The target is a trafficking protein particle complex subunit from Pichiaceae.

Target sequence: MSYYFVILGSTNEPLYELDIGTYRQNGDGSINFPAEINELKQFIANASLDILENVQFKSNQIFFKNIDSFYGYSIDIYLTQGNTKFVILTNCKNYDESIRQFCIEINEIYVKKILSPFYDSNTPIRSKVFDAKVRQLVKKYL

Starting minibinder sequence: QKKKKEKRKKKKRIRYLKRLLKRVEPFLKRRREELKARIASGDDSPSEEAFRFLARLSRRFKRFKKLVKKLEQ

Folding the sequences together gives this model.
Amino acid sequence: MSYYFVILGSTNEPLYELDIGTYRQNGDGSINFPAEINELKQFIANASLDILENVQFKSNQIFFKNIDSFYGYSIDIYLTQGNTKFVILTNCKNYDESIRQFCIEINEIYVKKILSPFYDSNTPIRSKVFDAKVRQLVKKYL
Amino acid sequence: QKKKKEKRKKKKRIRYLKRLLKRVEPFLKRRREELKARIASGDDSPSEEAFRFLARLSRRFKRFKKLVKKLEQ
């Protein structure tokens, strides 16, 4: 089972992307997306934002569970300030609360990163420190 | 200066969206050809889910193409 995590900026281009293998169910963190999902995951993640636009102003929700589905994969979206979206595509079941907590802690490190005077807003995040922190949170929750 | 920076960001967005379309288009073509071949061979077992999936993906692809054209004007 696997997760695809992407941070989409205010104009929906990727700021950070990570393919994640699960350590659950005796996994070793190996990524096992089918070839078709690998070809389409960036498109599916970006296309799911059309659905978010229809619903985000109808509620006070910031975490949208299973907003879209594709080939047995579900899409979760965590909405954060500045019209930035954390999008997770996965075929893992019953991990919704873990995904929510992952997004909450990702948002803490993301906000610290974008408040840095050296970060140019809405550009790719290339920091090795940021990547290491994301990977720590992956091990903790996913 | 600010205008030039925004123009570069818009070009990057358009290139990214075009790359996504380029990846999806051959997938759609393959799936359509597979479905046509099954129907032509007399195999009427394609599921309703397969038809609905292809239709949904096709609609999203068309919508994305319209977005890209709008951004390029």
């Amino acid at each position: 089972m696997s997760y695809y995590f992407v941070i989409l900026g205010s104009t929906n281009e990727p700021l950070y992307e990570l393919d994640i293998g699960t350590y659950r169910q005796n996994g070793d963190g190996s990524i096992n997306f089918p070839a078709e999902i690998n070809e389409l995951k960036q498109f599916i993640a970006n296309a799911s934002l059309d659905i978010l636009e229809n619903v985000q102003f109808k509620s006070n929700q910031i975490f949208f569970k299973n907003i879209d589905s594709f080939y047995g994969y579900s899409i979760d979206i965590y909405l954060t300030q500045g019209n930035t979206k954390f999008v997770i595509l996965t075929n893992c079941k019953n991990y919704d609360e873990s995904i929510r907590q992952f997004c909450i802690e990702i948002n803490e490190i993301y906000v610290k990163k974008i408040l840095s005077p050296f970060y140019d807003s809405n550009t790719p995040i290339r920091s090795k420190v940021f990547d290491a922190k994301v990977r720590q949170l992956v091990k903790k929750y996913l | 200066q600010k205008k030039k920076k925004e123009k570069r960001k818009k070009k990057k967005r358009i290139r990214y969206l075009k790359r996504l379309l380029k990846r999806v288009e051959p997938f759609l073509k393959r799936r359509r050809e597979e479905l046509k071949a099954r129907i032509a061979s007399g195999d009427d077992s394609p599921s309703e889910e397969a038809f609905r999936f292809l239709a949904r993906l096709s609609r999203r692809f068309k919508r994305f193409k319209k977005l890209v054209k709008k951004l390029e004007q």

Every structure and effect described here comes from computational prediction, not from measurement.

The first mutant is Y16E, in the binder's first helix, where the tyrosine rests against target loop residues E13 and P14. Predicted affinity decreases relative to the parent sequence. The model finds no reliable placement for this binder, plausibly because the edit removes a ring from the proline and brings a negative charge close to E13.

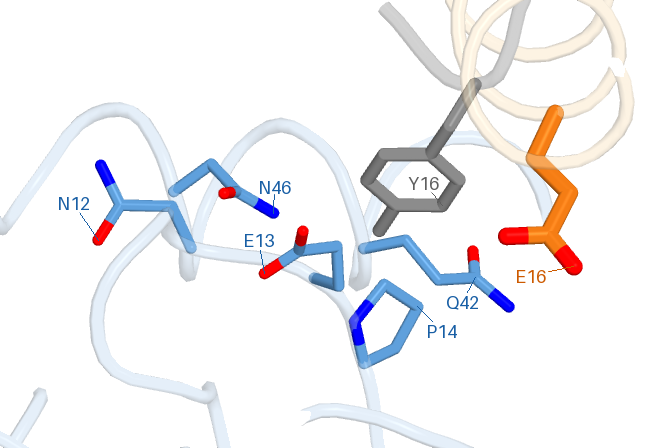
Y16E near target E13, P14 and N46, with the old side chain gray, the new one orange and target residues blue. Only one of the repeated predictions is pictured each time, with dashes for its possible hydrogen bonds; the description keeps to bonds found in a majority of the models.

R30D, further along that helix, reverses the charge of an arginine that pairs with target E39. It gives a predicted affinity that is conserved. The aspartate makes no lasting contact, so this salt bridge appears dispensable. The parent sequence is kept.

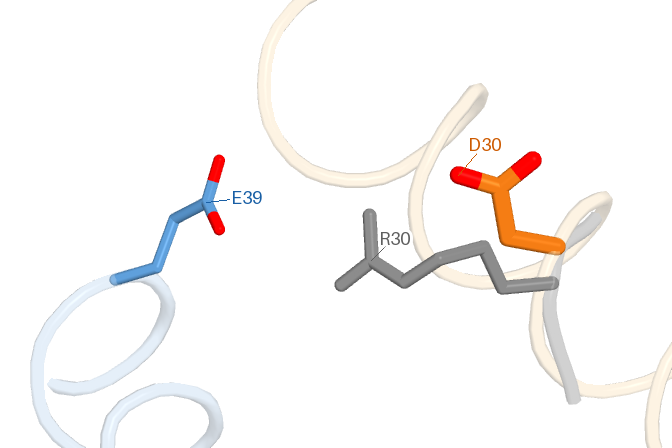
R30D beside target E39.

Next door, R31H replaces an arginine that hydrogen-bonds to target Y71. The edit is expected to leave affinity intact, and it is not carried forward. The shorter histidine has no stable partner on the target, suggesting that the hydrogen bond contributes little.

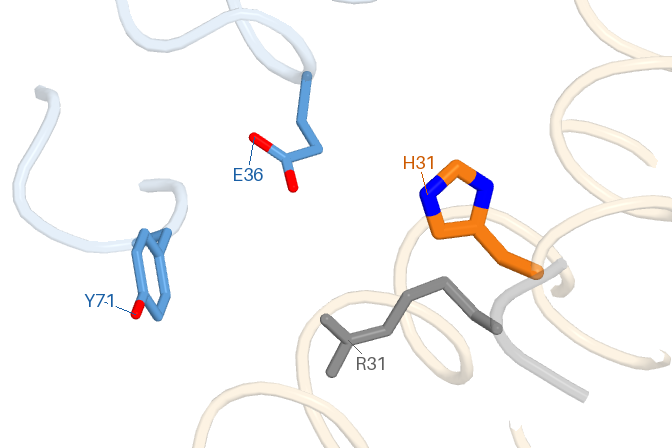
R31H with target E36 and Y71.

R60M lies in the binder's second helix, where the arginine lies across target F43 and A47 and forms a salt bridge with D68. Against the parent sequence, predicted binding is a tie, so the arginine stays. Methionine keeps F43 and A47 and adds F70, while the D68 bridge and a distant one between binder K5 and target D120 disappear. Extra nonpolar contact may offset the lost charge pairing.

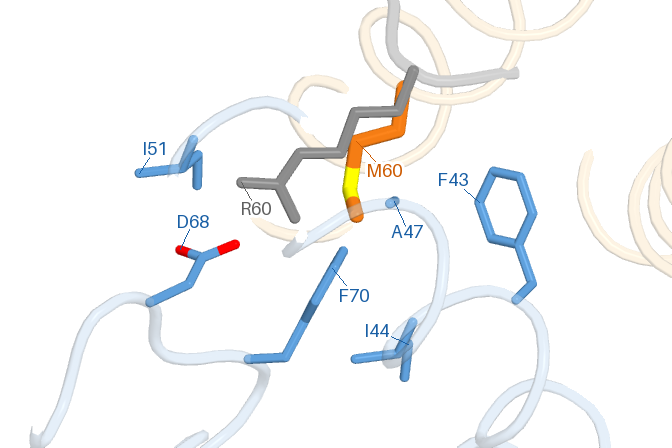
R60M among target F43, A47, D68 and F70.

L20Y alters a first-helix leucine that sits against Q42, F43 and N46 on a target helix. Think of it as a predicted downgrade to binding. No convincing pose emerges, probably because the larger, rigid ring cannot fit where leucine does.

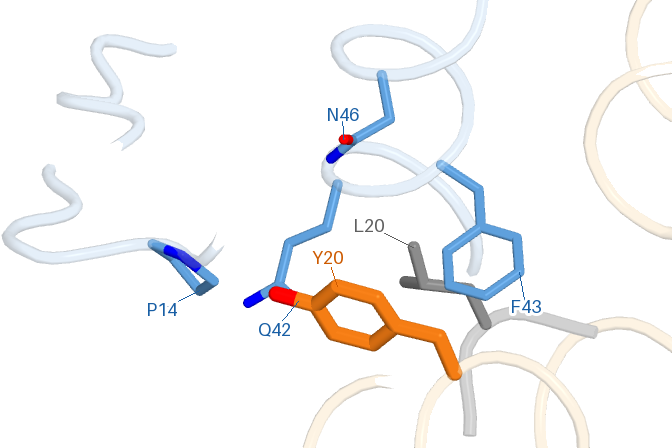
L20Y facing target Q42, F43 and N46.

R13Q changes a first-helix arginine that touches target T11 and hydrogen-bonds to its backbone. After the edit, the binder is predicted to hold on more tightly, and this mutant becomes the parent sequence. Glutamine still leans on T11, but the hydrogen bond is gone, as is the bridge from binder K5 to target D120. These losses do not explain the gain, though one less positive charge may help a helix crowded with them.

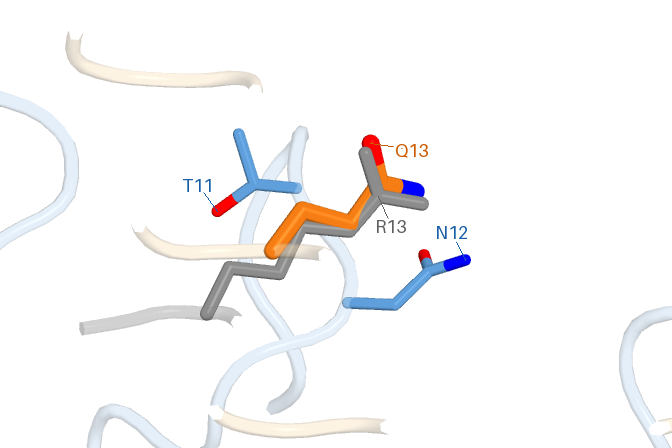
R13Q beside target T11 and N12.

In the second helix, R63K swaps the arginine paired with target D50 for another basic residue. Predicted affinity matches that of the parent sequence, which is retained. Lysine keeps the salt bridge and also packs against D50, so either positive side chain seems to serve. Elsewhere, the binder's K5 regains target D120 and its L57 loses target F70.

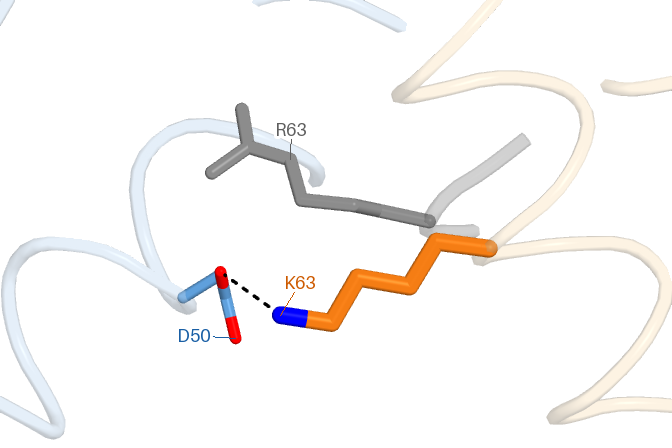
R63K opposite target D50.

Y16F removes only the hydroxyl from the binder tyrosine lying on target E13 and P14. Predicted affinity is compromised. Phenylalanine retains both contacts and adds N46, so the contacts offer no clear explanation. The hydroxyl may suit these polar surroundings better than a bare ring does.

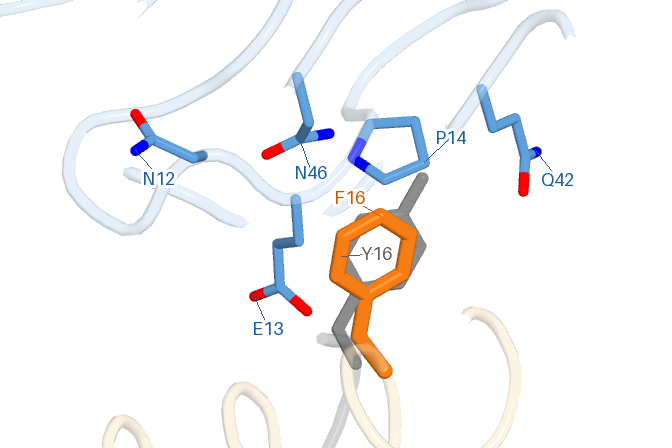
Y16F with target E13, P14 and N46.

F64W enlarges a second-helix ring that covers target F43, N46 and A47. It is expected to lower affinity. Tryptophan keeps F43 and N46 but loses A47, perhaps because the bulkier ring sits poorly against the target helix.

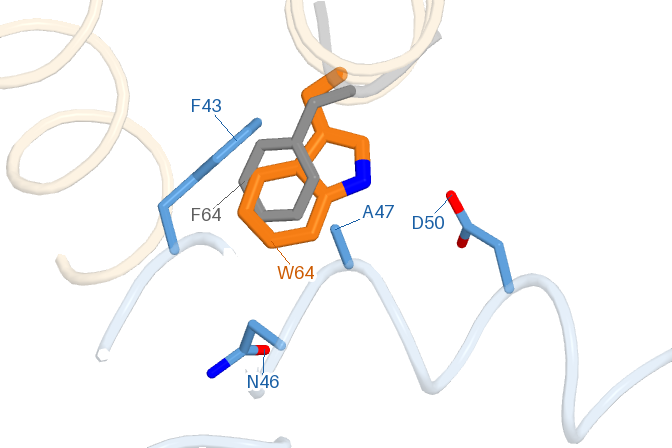
F64W against target F43, N46 and A47.

R56A shortens a second-helix arginine that touches target F70 and hydrogen-bonds to the backbone of S69. In predicted binding, the advantage goes to the mutant, making R13Q/R56A the parent sequence. Alanine still reaches F70, binder R60 takes over the S69 hydrogen bond, and binder F53 gains contact with target L40. Removing the long side chain probably lets its neighbors settle better on the target.

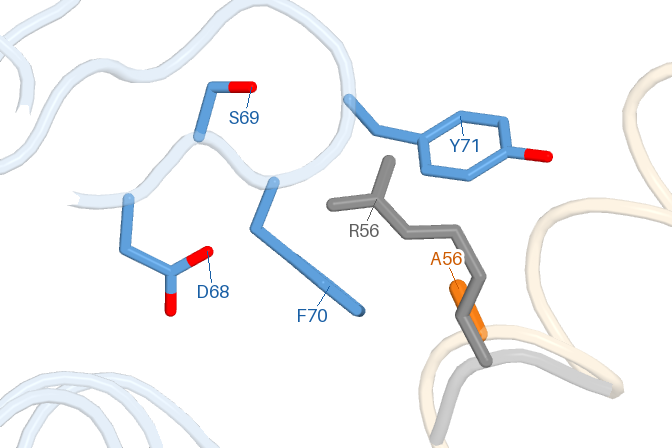
R56A next to target S69 and F70.

F64W is now made in this new parent sequence, where the phenylalanine still contacts target F43, N46 and A47. Think of it as a large predicted downgrade. Tryptophan touches all of these and D50 as well, so the trouble is not lost contact. A broad, mostly nonpolar ring may shield D50 from water without balancing its charge.

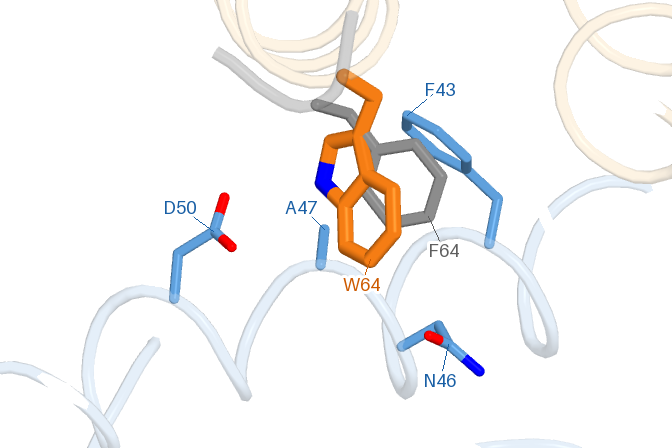
F64W in the R13Q/R56A background, with target F43, N46, A47 and D50.

Y16T puts a small polar residue in place of the binder tyrosine, which now spans target N12, E13 and P14. The binder is predicted to hold on far more loosely than the parent sequence does. Threonine only grazes T11, N12 and E13 and leaves P14 uncovered. Taken with Y16E and Y16F, this suggests that the loop favors ring and hydroxyl together.

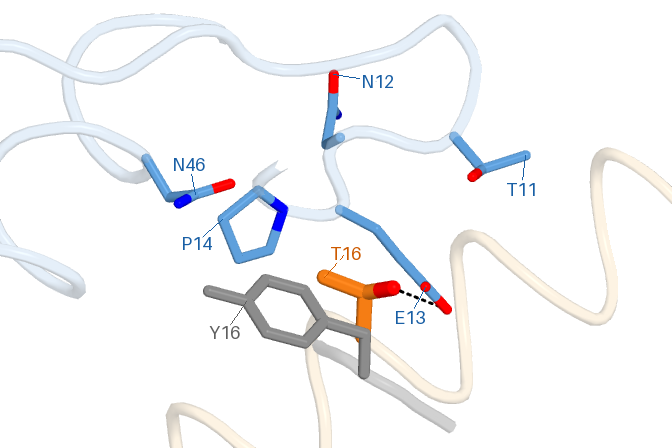
Y16T along the target loop from T11 to P14.

R63D reverses the charge of the binder arginine bridging to target D50. Predicted affinity falls sharply relative to the parent sequence. The aspartate finds no steady partner, and binder A56 loses target F70. Since lysine is tolerated here, the likely cause is the exchange of attraction to D50 for repulsion.

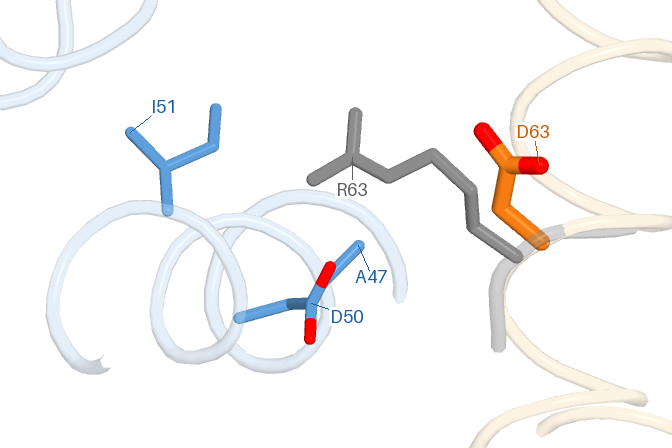
R63D near target A47, D50 and I51.

F53W enlarges a second-helix phenylalanine nestled among target E36, L40, F70 and Y71. The resulting affinity is predicted to be compromised. Tryptophan touches the same residues, which leaves the cause uncertain, but it may crowd a site that phenylalanine already fills.

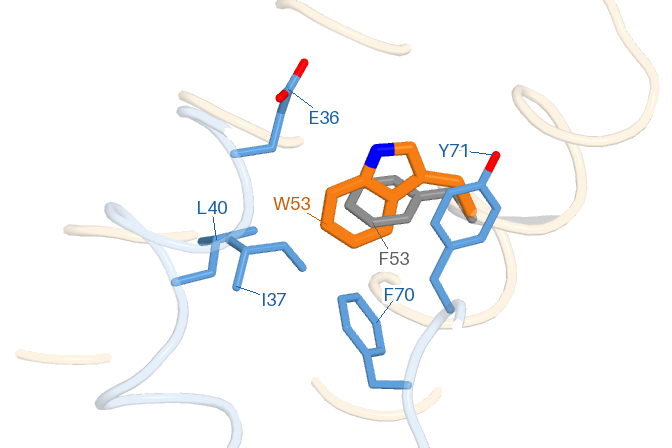
F53W among target E36, L40, F70 and Y71.

V24M lengthens a first-helix valine that meets target L40 and F43. It is expected to lower affinity greatly. Methionine keeps both partners, while binder F61 comes into contact with target F43 and binder K12 loses its packing and salt bridge with target E13. The longer side chain may act as a wedge that shifts the binder on the target.

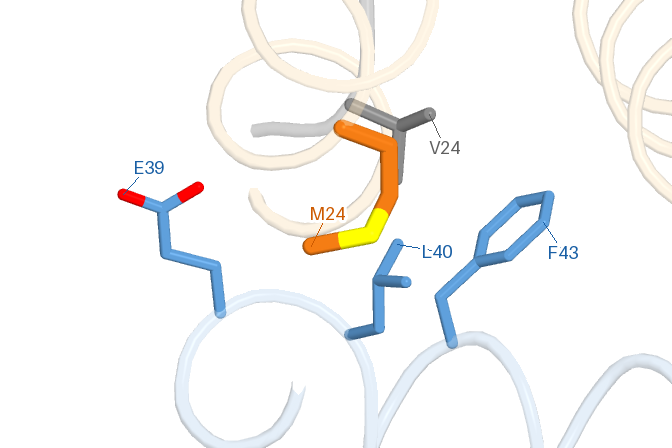
V24M facing target L40 and F43.

F64K puts a flexible, positive side chain in place of the binder ring on target F43, N46 and A47. Predicted binding favors the mutant over the parent sequence, and the edit is kept. Lysine preserves packing on F43 and N46, hydrogen-bonds to both the side chain and backbone of N46, and forms a salt bridge with D50. Binder R60 also gains packing on target A47, and binder R63 on D50. Lysine probably suits this boundary because its carbon chain covers the nonpolar part while its amine satisfies polar groups, a combination neither ring provides.

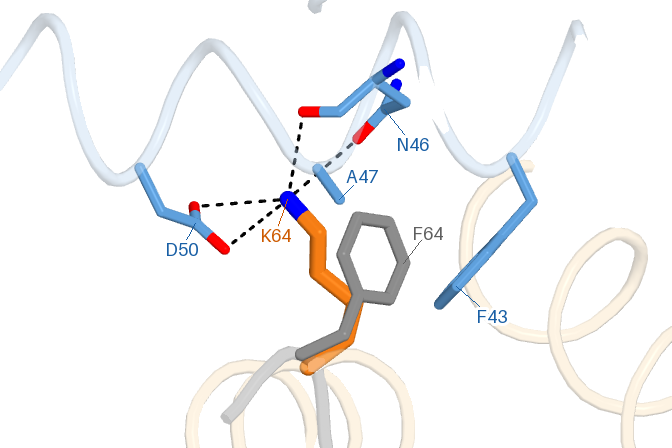
F64K with target F43, N46, A47 and D50.

The best design overall is R13Q/R56A/F64K. It has a confidently modelled interface and is predicted to bind far better than the starting design.

Final sequence: QKKKKEKRKKKKQIRYLKRLLKRVEPFLKRRREELKARIASGDDSPSEEAFRFLAALSRRFKRKKKLVKKLEQ

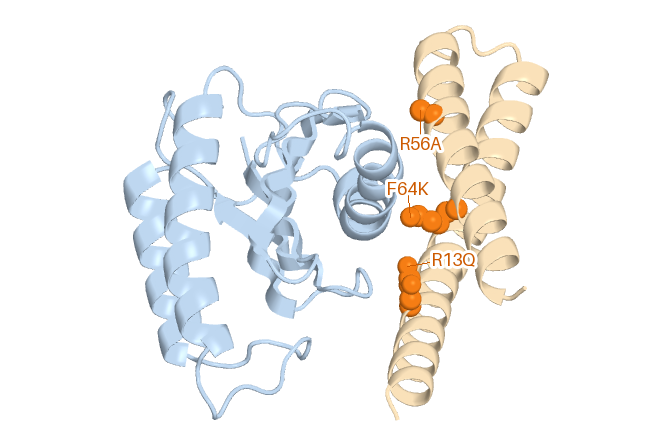
The final complex, with the target pale blue, the binder pale orange and the side chains that differ from the start as orange spheres.

The predictions favor a binder that covers the target's nonpolar patch of L40, F43 and F70 with closely sized side chains. Binder L20, V24 and F53 each fare worse with the larger residue tried, whereas position 56 benefits from a small alanine. Binder F27 and L57 also pack here but are untested. At the target loop, the preference is for tyrosine at binder position 16, over E13 and P14, and for glutamine rather than arginine at 13, beside T11.

Near target D50, the predictions favor positive charge: arginine or lysine at binder position 63, and lysine at 64, where it also engages N46. Binder positions 30 and 31 appear forgiving, and 60 accepts methionine as well as arginine. The edits to avoid are added bulk on the nonpolar patch, replacement of Y16, tryptophan at 64 and negative charge facing D50.